# Fitting a minibinder to a phage tail assembly chaperone

A phenylalanine sits in a loop beside a largely nonpolar stretch of helices on the phage tail assembly chaperone (TAC) from Paenibacillus. A 71-residue minibinder lays its first helix across this site. Every structure and binding outcome here is computed by a prediction model, not measured.

Target sequence: MEIKLKVEGKDTTFTQGFISGLMFRRTLEIQKKFDGKIDETTLDAMVDYVVDLFDKQFNRDTFYRGVDARVLLPTITNCINEVVNGASDAVGTDPDAPNV

Starting binder: SKERKDIALFLLKLMLASLKEKVKQKGGKEKKFKKPIEKLEKMVEDFEKNPDDEELYKYVKREIEKVYNAV

The predicted pose of the binder on its target:
């Protein structure tokens, strides 16, 4: 999985090839706290989740400064979707089944 | 598994929340997308009542993406 951030004016690509069981559990924790609204607290928690997903290769401040505001939420949503799909692939061998 | 279904519902709800924010940021688009968003809300509710329905999940996810791209 990859994420592109603008760091000091330059497009920088960060990669993560390993999705830990801890991160899957963190996805469940975010899910339980989500009330259908995106406020500052919820957004910060989701960004911290993405930072941890990439092994802190960047921090919260770098993420917020480097992501285009118009795609901030789609960027986070895509990361969550890849964690969910990756966990399904690790457990099963059915590539044609939807991950939920 | 129950965990996967809970996460699937969460993903649909998050995608819907993201759509609402996109419409809000575009300014003047709220009236145009009010009815499409209400329809999507009912589809997510239908999935919540039938979380074993993988075909419904795919359908609802695809419908949210269509509206999102139209904004």
């Amino acid at each position: 999985m990859e994420i592109k951030l603008k760091v000091e004016g330059k497009d920088t690509t960060f990669t993560q090839g390993f999705i830990s069981g801890l991160m899957f559990r963190r996805t469940l924790e975010i899910q339980k706290k989500f009330d259908g609204k995106i406020d500052e607290t919820t957004l910060d928690a989701m960004v911290d989740y993405v930072v941890d997903l990439f092994d802190k290769q960047f921090n919260r401040d770098t993420f917020y400064r480097g992501v285009d505001a118009r795609v901030l939420l789609p960027t986070i949503t895509n990361c969550i979707n890849e964690v969910v799909n990756g966990a399904s692939d690790a457990v099963g061998t059915d590539p044609d089944a939807p991950n939920v | 598994s129950k965990e996967r279904k809970d996460i699937a519902l969460f993903l649909l709800k998050l995608m819907l929340a993201s759509l609402k924010e996109k419409v809000k940021q575009k300014g003047g688009k709220e009236k145009k997308f009010k009815k499409p968003i209400e329809k999507l809300e009912k589809m997510v509710e239908d999935f919540e009542k039938n979380p074993d329905d993988e075909e419904l999940y795919k359908y609802v996810k695809r419908e949210i993406e269509k509206v999102y791209n139209a904004v």

That phenylalanine is target Phe34. Mutations always refer to the binder, and each step is compared with the parent, the best design so far. Mutations carry forward only where stated.

## The first helix and its flanks

Step 1. E54S and Y68F alter helix 3, where Glu54 has no steady partner and Tyr68 rests on target Pro74. How well does the binder bind afterward?

Prediction: Probably about as well as before. Phe68 keeps the proline contact, suggesting the hydroxyl is dispensable, and Ser54 meets target Asp96.

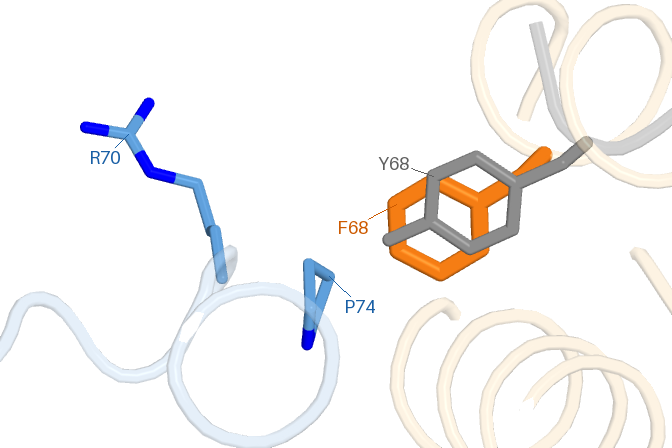
Y68F near target Arg70 and Pro74, with the old side chain gray, the new one orange and target residues blue. Each close-up shows one of several predicted models, with close polar atoms joined by dashes; the discussion ignores those that don't recur across predictions.

Step 2. In helix 1, Ile7 touches target Phe24, Thr27, Leu28 and Val84, while Met15 grazes target Thr77. Would I7L with M15F strengthen binding?

Prediction: Yes, modelled binding gets much stronger, and this becomes the parent. Leu7 adds target Gln31 to the old contacts, and Phe15 lies against target Thr77 and Asn81. Either may fill the surface better; their contributions cannot be separated.

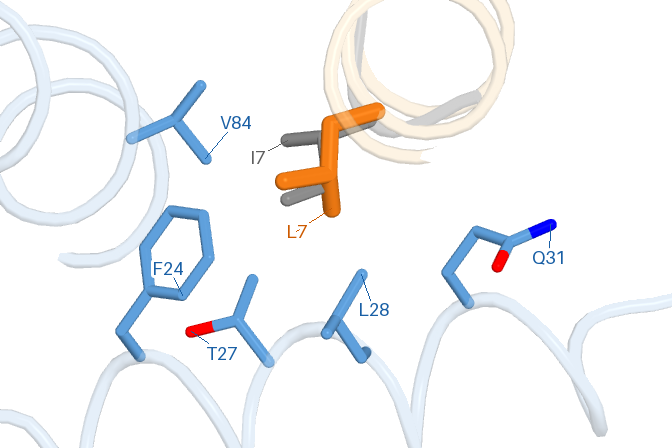
I7L among target Phe24, Thr27, Leu28, Gln31 and Val84.

Step 3. Binder Leu11 contacts target Ile80, Asn81 and Val84, and Glu54 now meets target Pro98. True or false: L11V with E54A would favor binding.

Prediction: False; the pair is predicted to disfavor it. Val11 loses target Ile80 and Ala54 has no steady partner, so both may be too short.

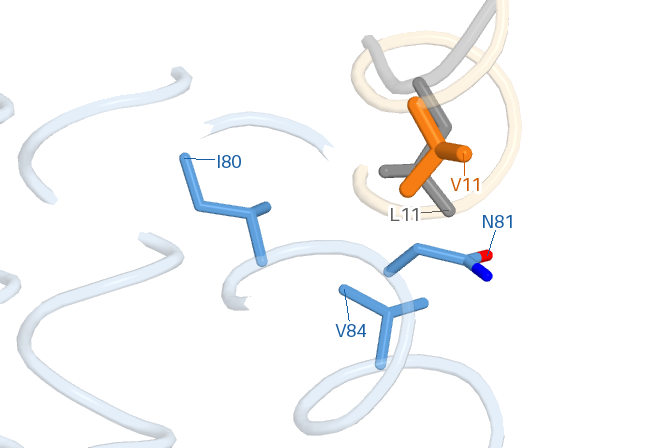
L11V beside target Ile80, Asn81 and Val84.

Step 4. Binder Leu14 sits against target Phe34, Thr77 and Ile80, and Glu54 against target Pro98. True or false: L14R with E54Q would boost affinity.

Prediction: False; computed affinity falls sharply. No reliable pose emerges, plausibly because arginine brings a charge into nonpolar surroundings.

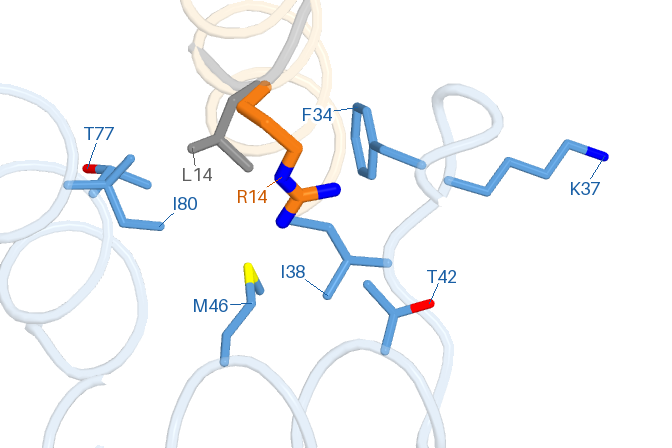
L14R laid onto the parent's pose, near target Phe34, Met46, Thr77 and Ile80.

Step 5. Binder Glu21 touches target Leu73, while Lys61 in helix 3 brushes target Asn81. After E21W and K61S, how well does the design bind?

Prediction: Probably about as well as the parent. The pose shifts and Trp21 reaches target Ile38, Leu43 and Leu73, but the wider contact brings no evident net benefit.

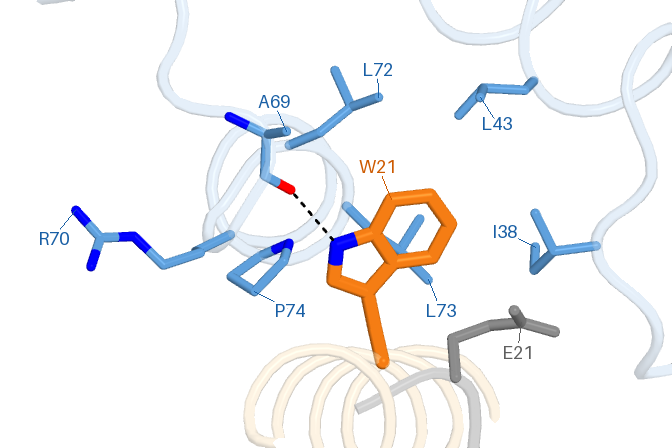
E21W near target Ile38, Leu43 and Leu73.

## Around target Phe34

Step 6. Binder Leu14 meets target Phe34, Thr77 and Ile80, and Tyr68 meets target Pro74. With L14M and Y68F, would binding get stronger?

Prediction: No, it is expected to weaken greatly. Met14 trades target Ile80 for Met46, and binder Ala17 loses target Ile38. Y68F appears tolerated in step 1, so losing leucine's branched shape is the likelier, though unproven, cause.

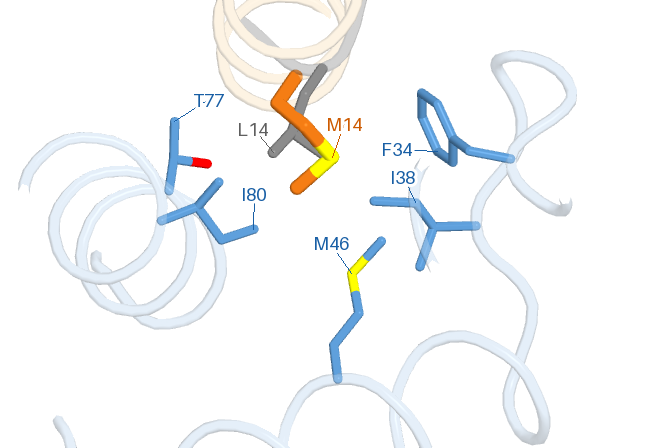
L14M among target Phe34, Met46, Thr77 and Ile80.

Step 7. Binder Arg4 skims target Ala97 and Pro98, while Phe10 lies against target Ile30, Gln31 and Phe34. True or false: R4A with F10Y would favor binding.

Prediction: False; modelled binding is strongly disfavored, and the binder's placement is uncertain. Burying tyrosine's hydroxyl could be costly, though losing the arginine may also matter.

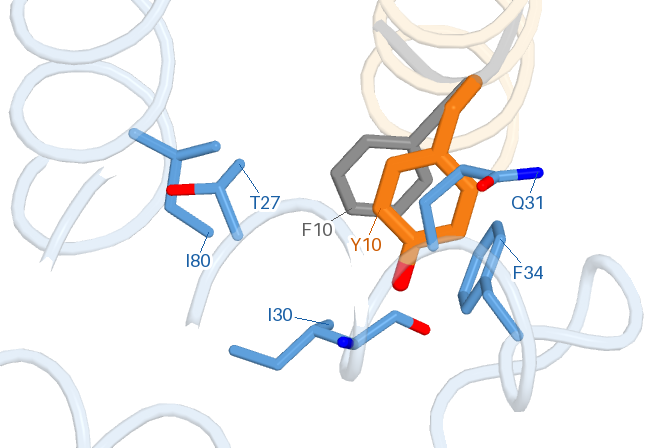
F10Y laid onto the parent's pose, near target Ile30, Gln31 and Phe34.

Step 8. F10W enlarges the ring facing target Ile30, Gln31 and Phe34, and A17F replaces an alanine touching target Ile38. True or false: together they would boost affinity.

Prediction: False; predicted affinity drops steeply. Trp10 adds target Ile80 and Phe17 adds target Lys37 and Leu73, but binder Lys13, Phe15 and Glu21 lose target Phe34, Asn81 and Leu73, respectively. The added bulk may unseat neighboring side chains.

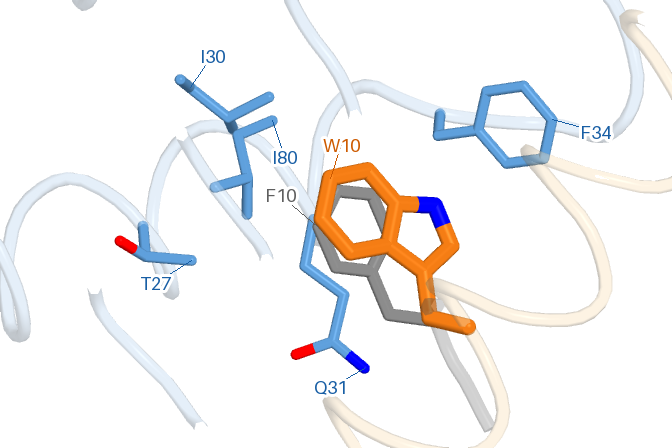
F10W beside target Ile30, Gln31, Phe34 and Ile80.

Step 9. Binder Arg4 lightly touches target Ala97 and Pro98, and Glu38 in binder helix 2 has no steady partner. After R4M and E38K, how well does the design bind?

Prediction: Probably less well than before. Met4 settles against target Phe24, Ala97 and Pro98, binder Lys38 stays unengaged, and Phe15 loses target Asn81. The contacts do not clearly explain the decline.

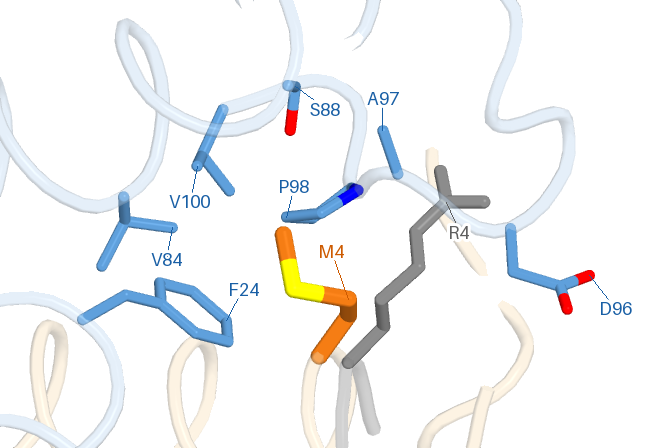
R4M near target Phe24, Ala97 and Pro98.

Step 10. Binder Phe10 faces target Ile30, Gln31 and Phe34, while Tyr68 covers target Pro74. Would F10W with Y68N strengthen binding?

Prediction: No, computed binding is far weaker, with no dependable pose. Together with step 8, this suggests tryptophan is too large here, although neither step tests it alone.

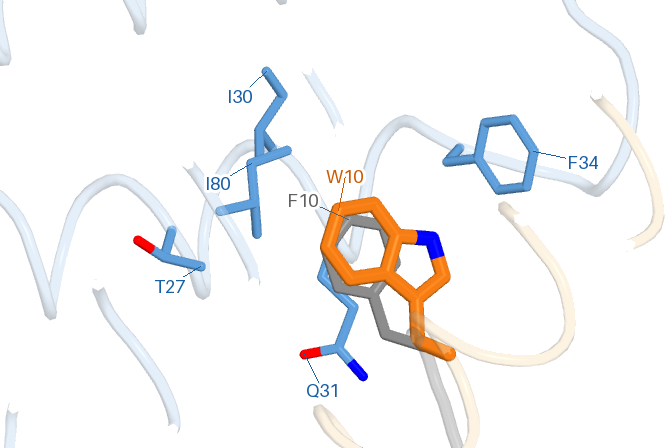
F10W with target Thr27, Ile30, Gln31, Phe34 and Ile80.

## Along the target helices

Step 11. Binder Leu7 nestles among target Phe24, Thr27, Leu28, Gln31 and Val84, and Glu54 touches target Pro98. True or false: L7F with E54R would favor binding.

Prediction: False; the pair is predicted to disfavor it heavily. The complex cannot be placed reliably. A ring may overfill the leucine's pocket, but the charge reversal could contribute.

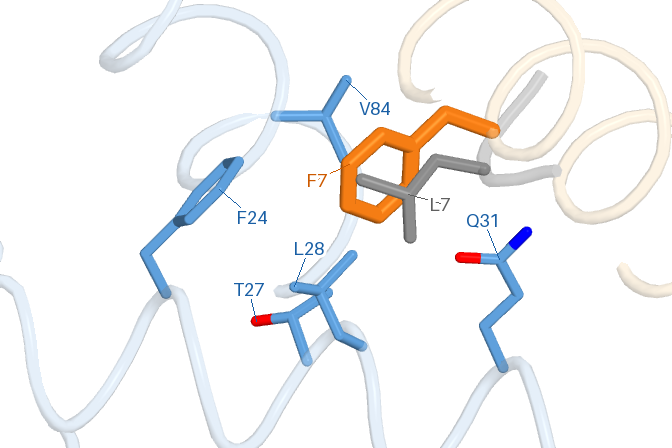
L7F among target Phe24, Thr27, Leu28, Gln31 and Val84.

Step 12. Binder Leu7 occupies that same pocket, and one turn along, Leu11 touches target Ile80, Asn81 and Val84. True or false: L7S with L11Y would boost affinity.

Prediction: False; expected affinity plunges, and no trustworthy pose remains. Serine may leave a nonpolar hollow empty while tyrosine crowds its neighbors.

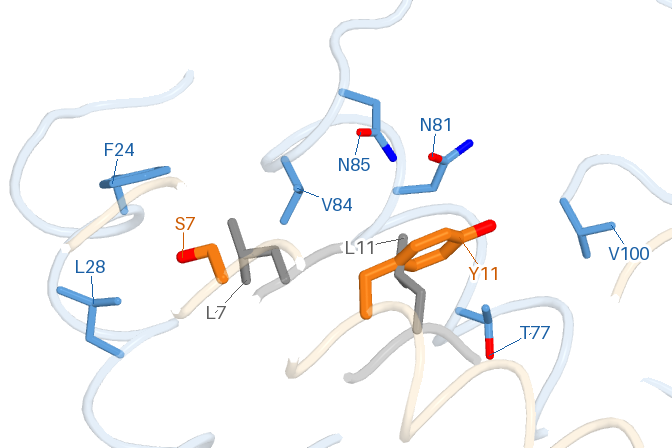
L7S and L11Y near target Phe24, Leu28, Asn81 and Val84.

Step 13. L14A trims the side chain touching target Phe34, Thr77 and Ile80, and Y68R replaces the ring on target Pro74. How well does this binder bind?

Prediction: Probably far less well than the parent. Its position is unresolved, but lost nonpolar packing at either site is a reasonable explanation.

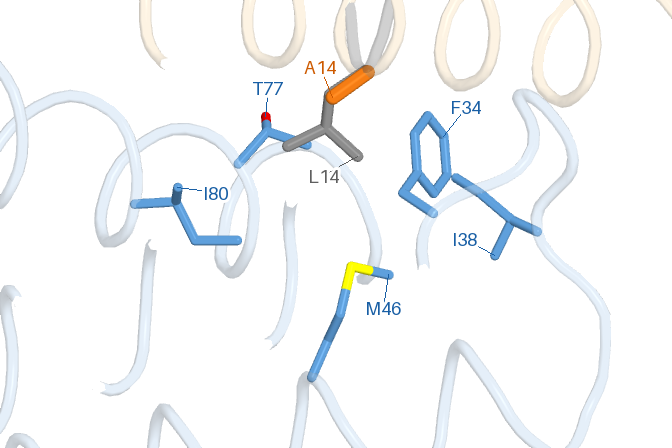
L14A laid onto the parent's pose, near target Phe34, Thr77 and Ile80.

Step 14. Binder Phe10 contacts target Ile30, Gln31 and Phe34, and Glu21 contacts target Leu73. If the binder carried F10Y and E21Q, would binding get stronger?

Prediction: No, it is predicted to weaken severely. Both positions keep their partners and Tyr10 adds target Ile80, while Ala17 loses target Ile38. As in step 7, a hydroxyl among nonpolar groups is a plausible penalty.

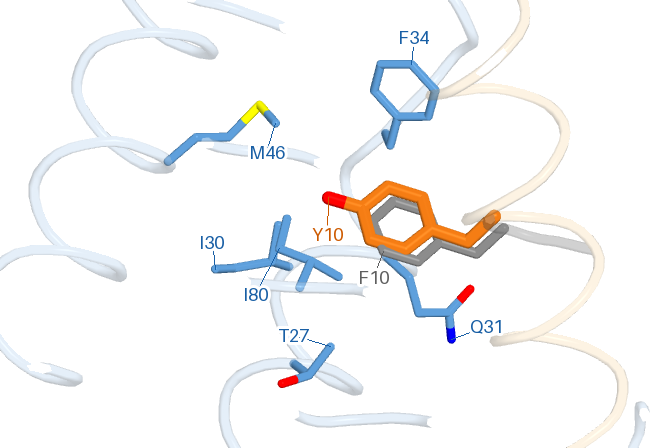
F10Y beside target Ile30, Phe34, Met46 and Ile80.

Step 15. Binder Leu14 lies on target Phe34, Thr77 and Ile80, and Lys61 just reaches target Asn81. True or false: L14I with K61A would favor binding.

Prediction: False; modelled binding suffers greatly, leaving no settled pose. Losing Lys61 appears tolerable in step 5, which hints that isoleucine, branching nearer the backbone, fits poorly at position 14.

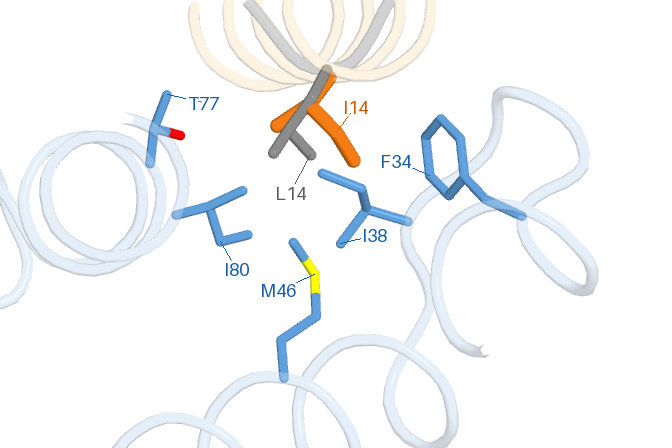
L14I among target Phe34, Ile38, Met46, Thr77 and Ile80.

Step 16. Binder Leu7 touches target Phe24, Thr27, Leu28, Gln31 and Val84, and Glu54 touches target Pro98. True or false: L7V with E54K would boost affinity.

Prediction: False; computed affinity goes down. Val7 loses target Phe24 and Gln31, presumably for lack of reach, and Lys54 makes no lasting contact.

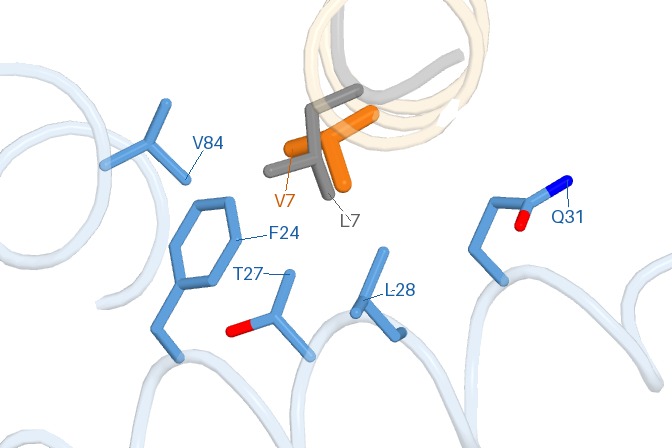
L7V with target Phe24, Thr27, Leu28, Gln31 and Val84.

## Between the target's loop and its Thr77 helix

Step 17. Binder Ala17 touches target Ile38, and Tyr57 in helix 3 touches target Val100. After A17I and Y57L, how well does the design bind?

Prediction: Probably better than before, and it becomes the parent. Ile17 spans target Phe34 and Ile38, while Leu57 has no steady partner. Fuller nonpolar coverage of the loop may help, although neither mutation is tested alone.

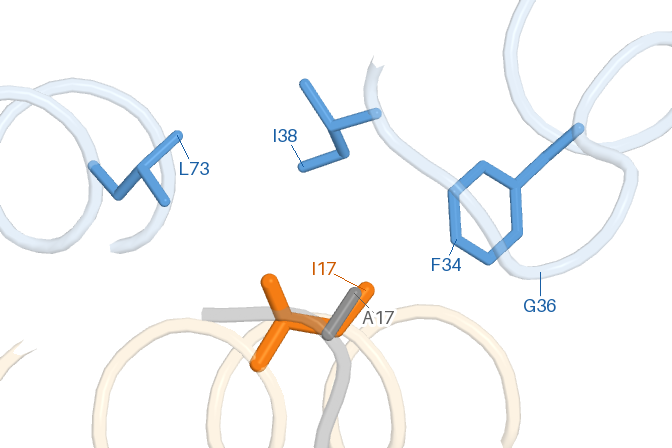
A17I near target Phe34, Gly36, Ile38 and Leu73.

Step 18. Binder Ala8 has no stable contact, and Ser18 now rests on target Pro74. Would A8N with S18N strengthen binding?

Prediction: Yes, binding is expected to strengthen, and both mutations carry forward. Asn18 touches target Leu73 and Pro74 and hydrogen-bonds to target Thr77. Asn8 grazes target Val84 and Asn85, and binder Arg4 gains a hydrogen bond to the target Val84 backbone. These polar links may underlie the pair's benefit.

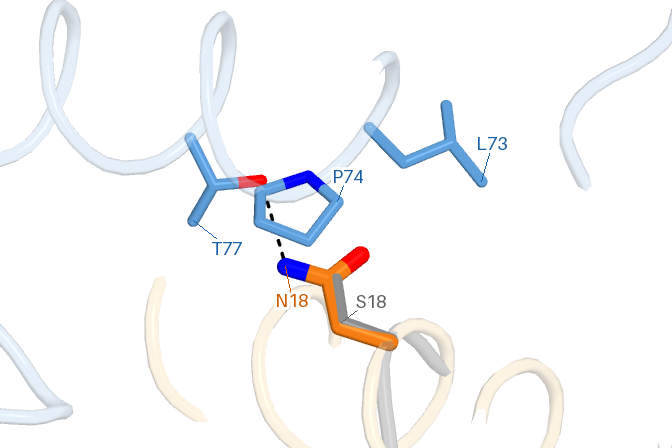
S18N near target Leu73, Pro74 and Thr77, with the old binder laid onto the new pose.

Step 19. Binder Phe10 now contacts target Ile30, Gln31, Phe34, Met46 and Ile80, while Leu11 contacts target Ile80, Asn81 and Val84. True or false: F10H with L11M would favor binding.

Prediction: False; predicted binding is much poorer, with no credible pose. A smaller, polar ring and a more flexible chain may both suit this greasy surface less well.

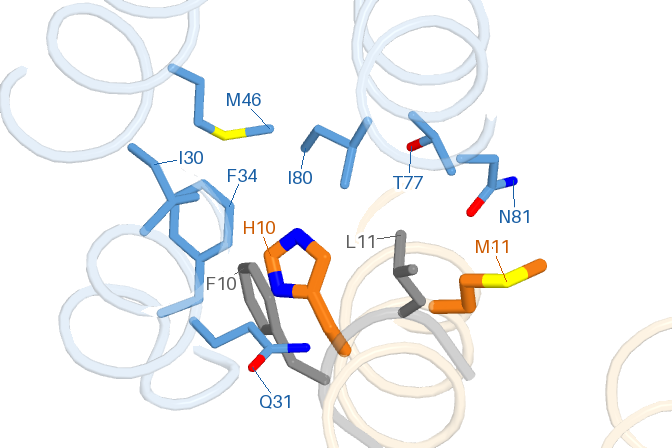
F10H and L11M near target Ile30, Phe34, Met46, Ile80 and Asn81.

## The whole interface

The best design comes from step 18 and carries I7L, A8N, M15F, A17I, S18N and Y57L. It is predicted to bind far better than the start, through a confidently modelled interface.

Final binder: SKERKDLNLFLLKLFLINLKEKVKQKGGKEKKFKKPIEKLEKMVEDFEKNPDDEELLKYVKREIEKVYNAV

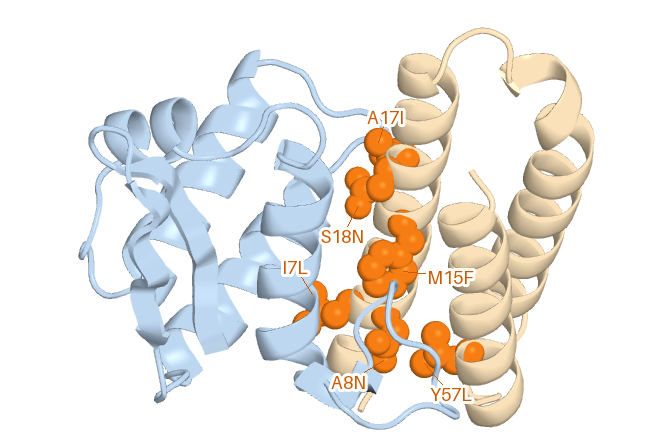
The final complex, with the target pale blue, the binder pale orange and side chains that differ from the start as orange spheres.

The predictions favor a nonpolar face on binder helix 1: Leu7 among target Phe24, Leu28 and Val84, Phe10 and Leu14 against target Phe34 and Met46, and Leu11 on target Ile80 and Val84. Around this core they favor Phe15 on target Thr77, Ile17 against the target loop, and Asn18 as a hydrogen-bond partner for target Thr77. Binder positions 21, 54, 61 and 68 appear to tolerate some changes.

Because mutations come in pairs, these preferences remain inferences. Still, the predictions argue against shortening Leu7, Leu11 or Leu14, putting rings at 7 or 11, making Phe10 larger or more polar, and replacing Leu14 with a charged residue or even a similarly sized one of different shape.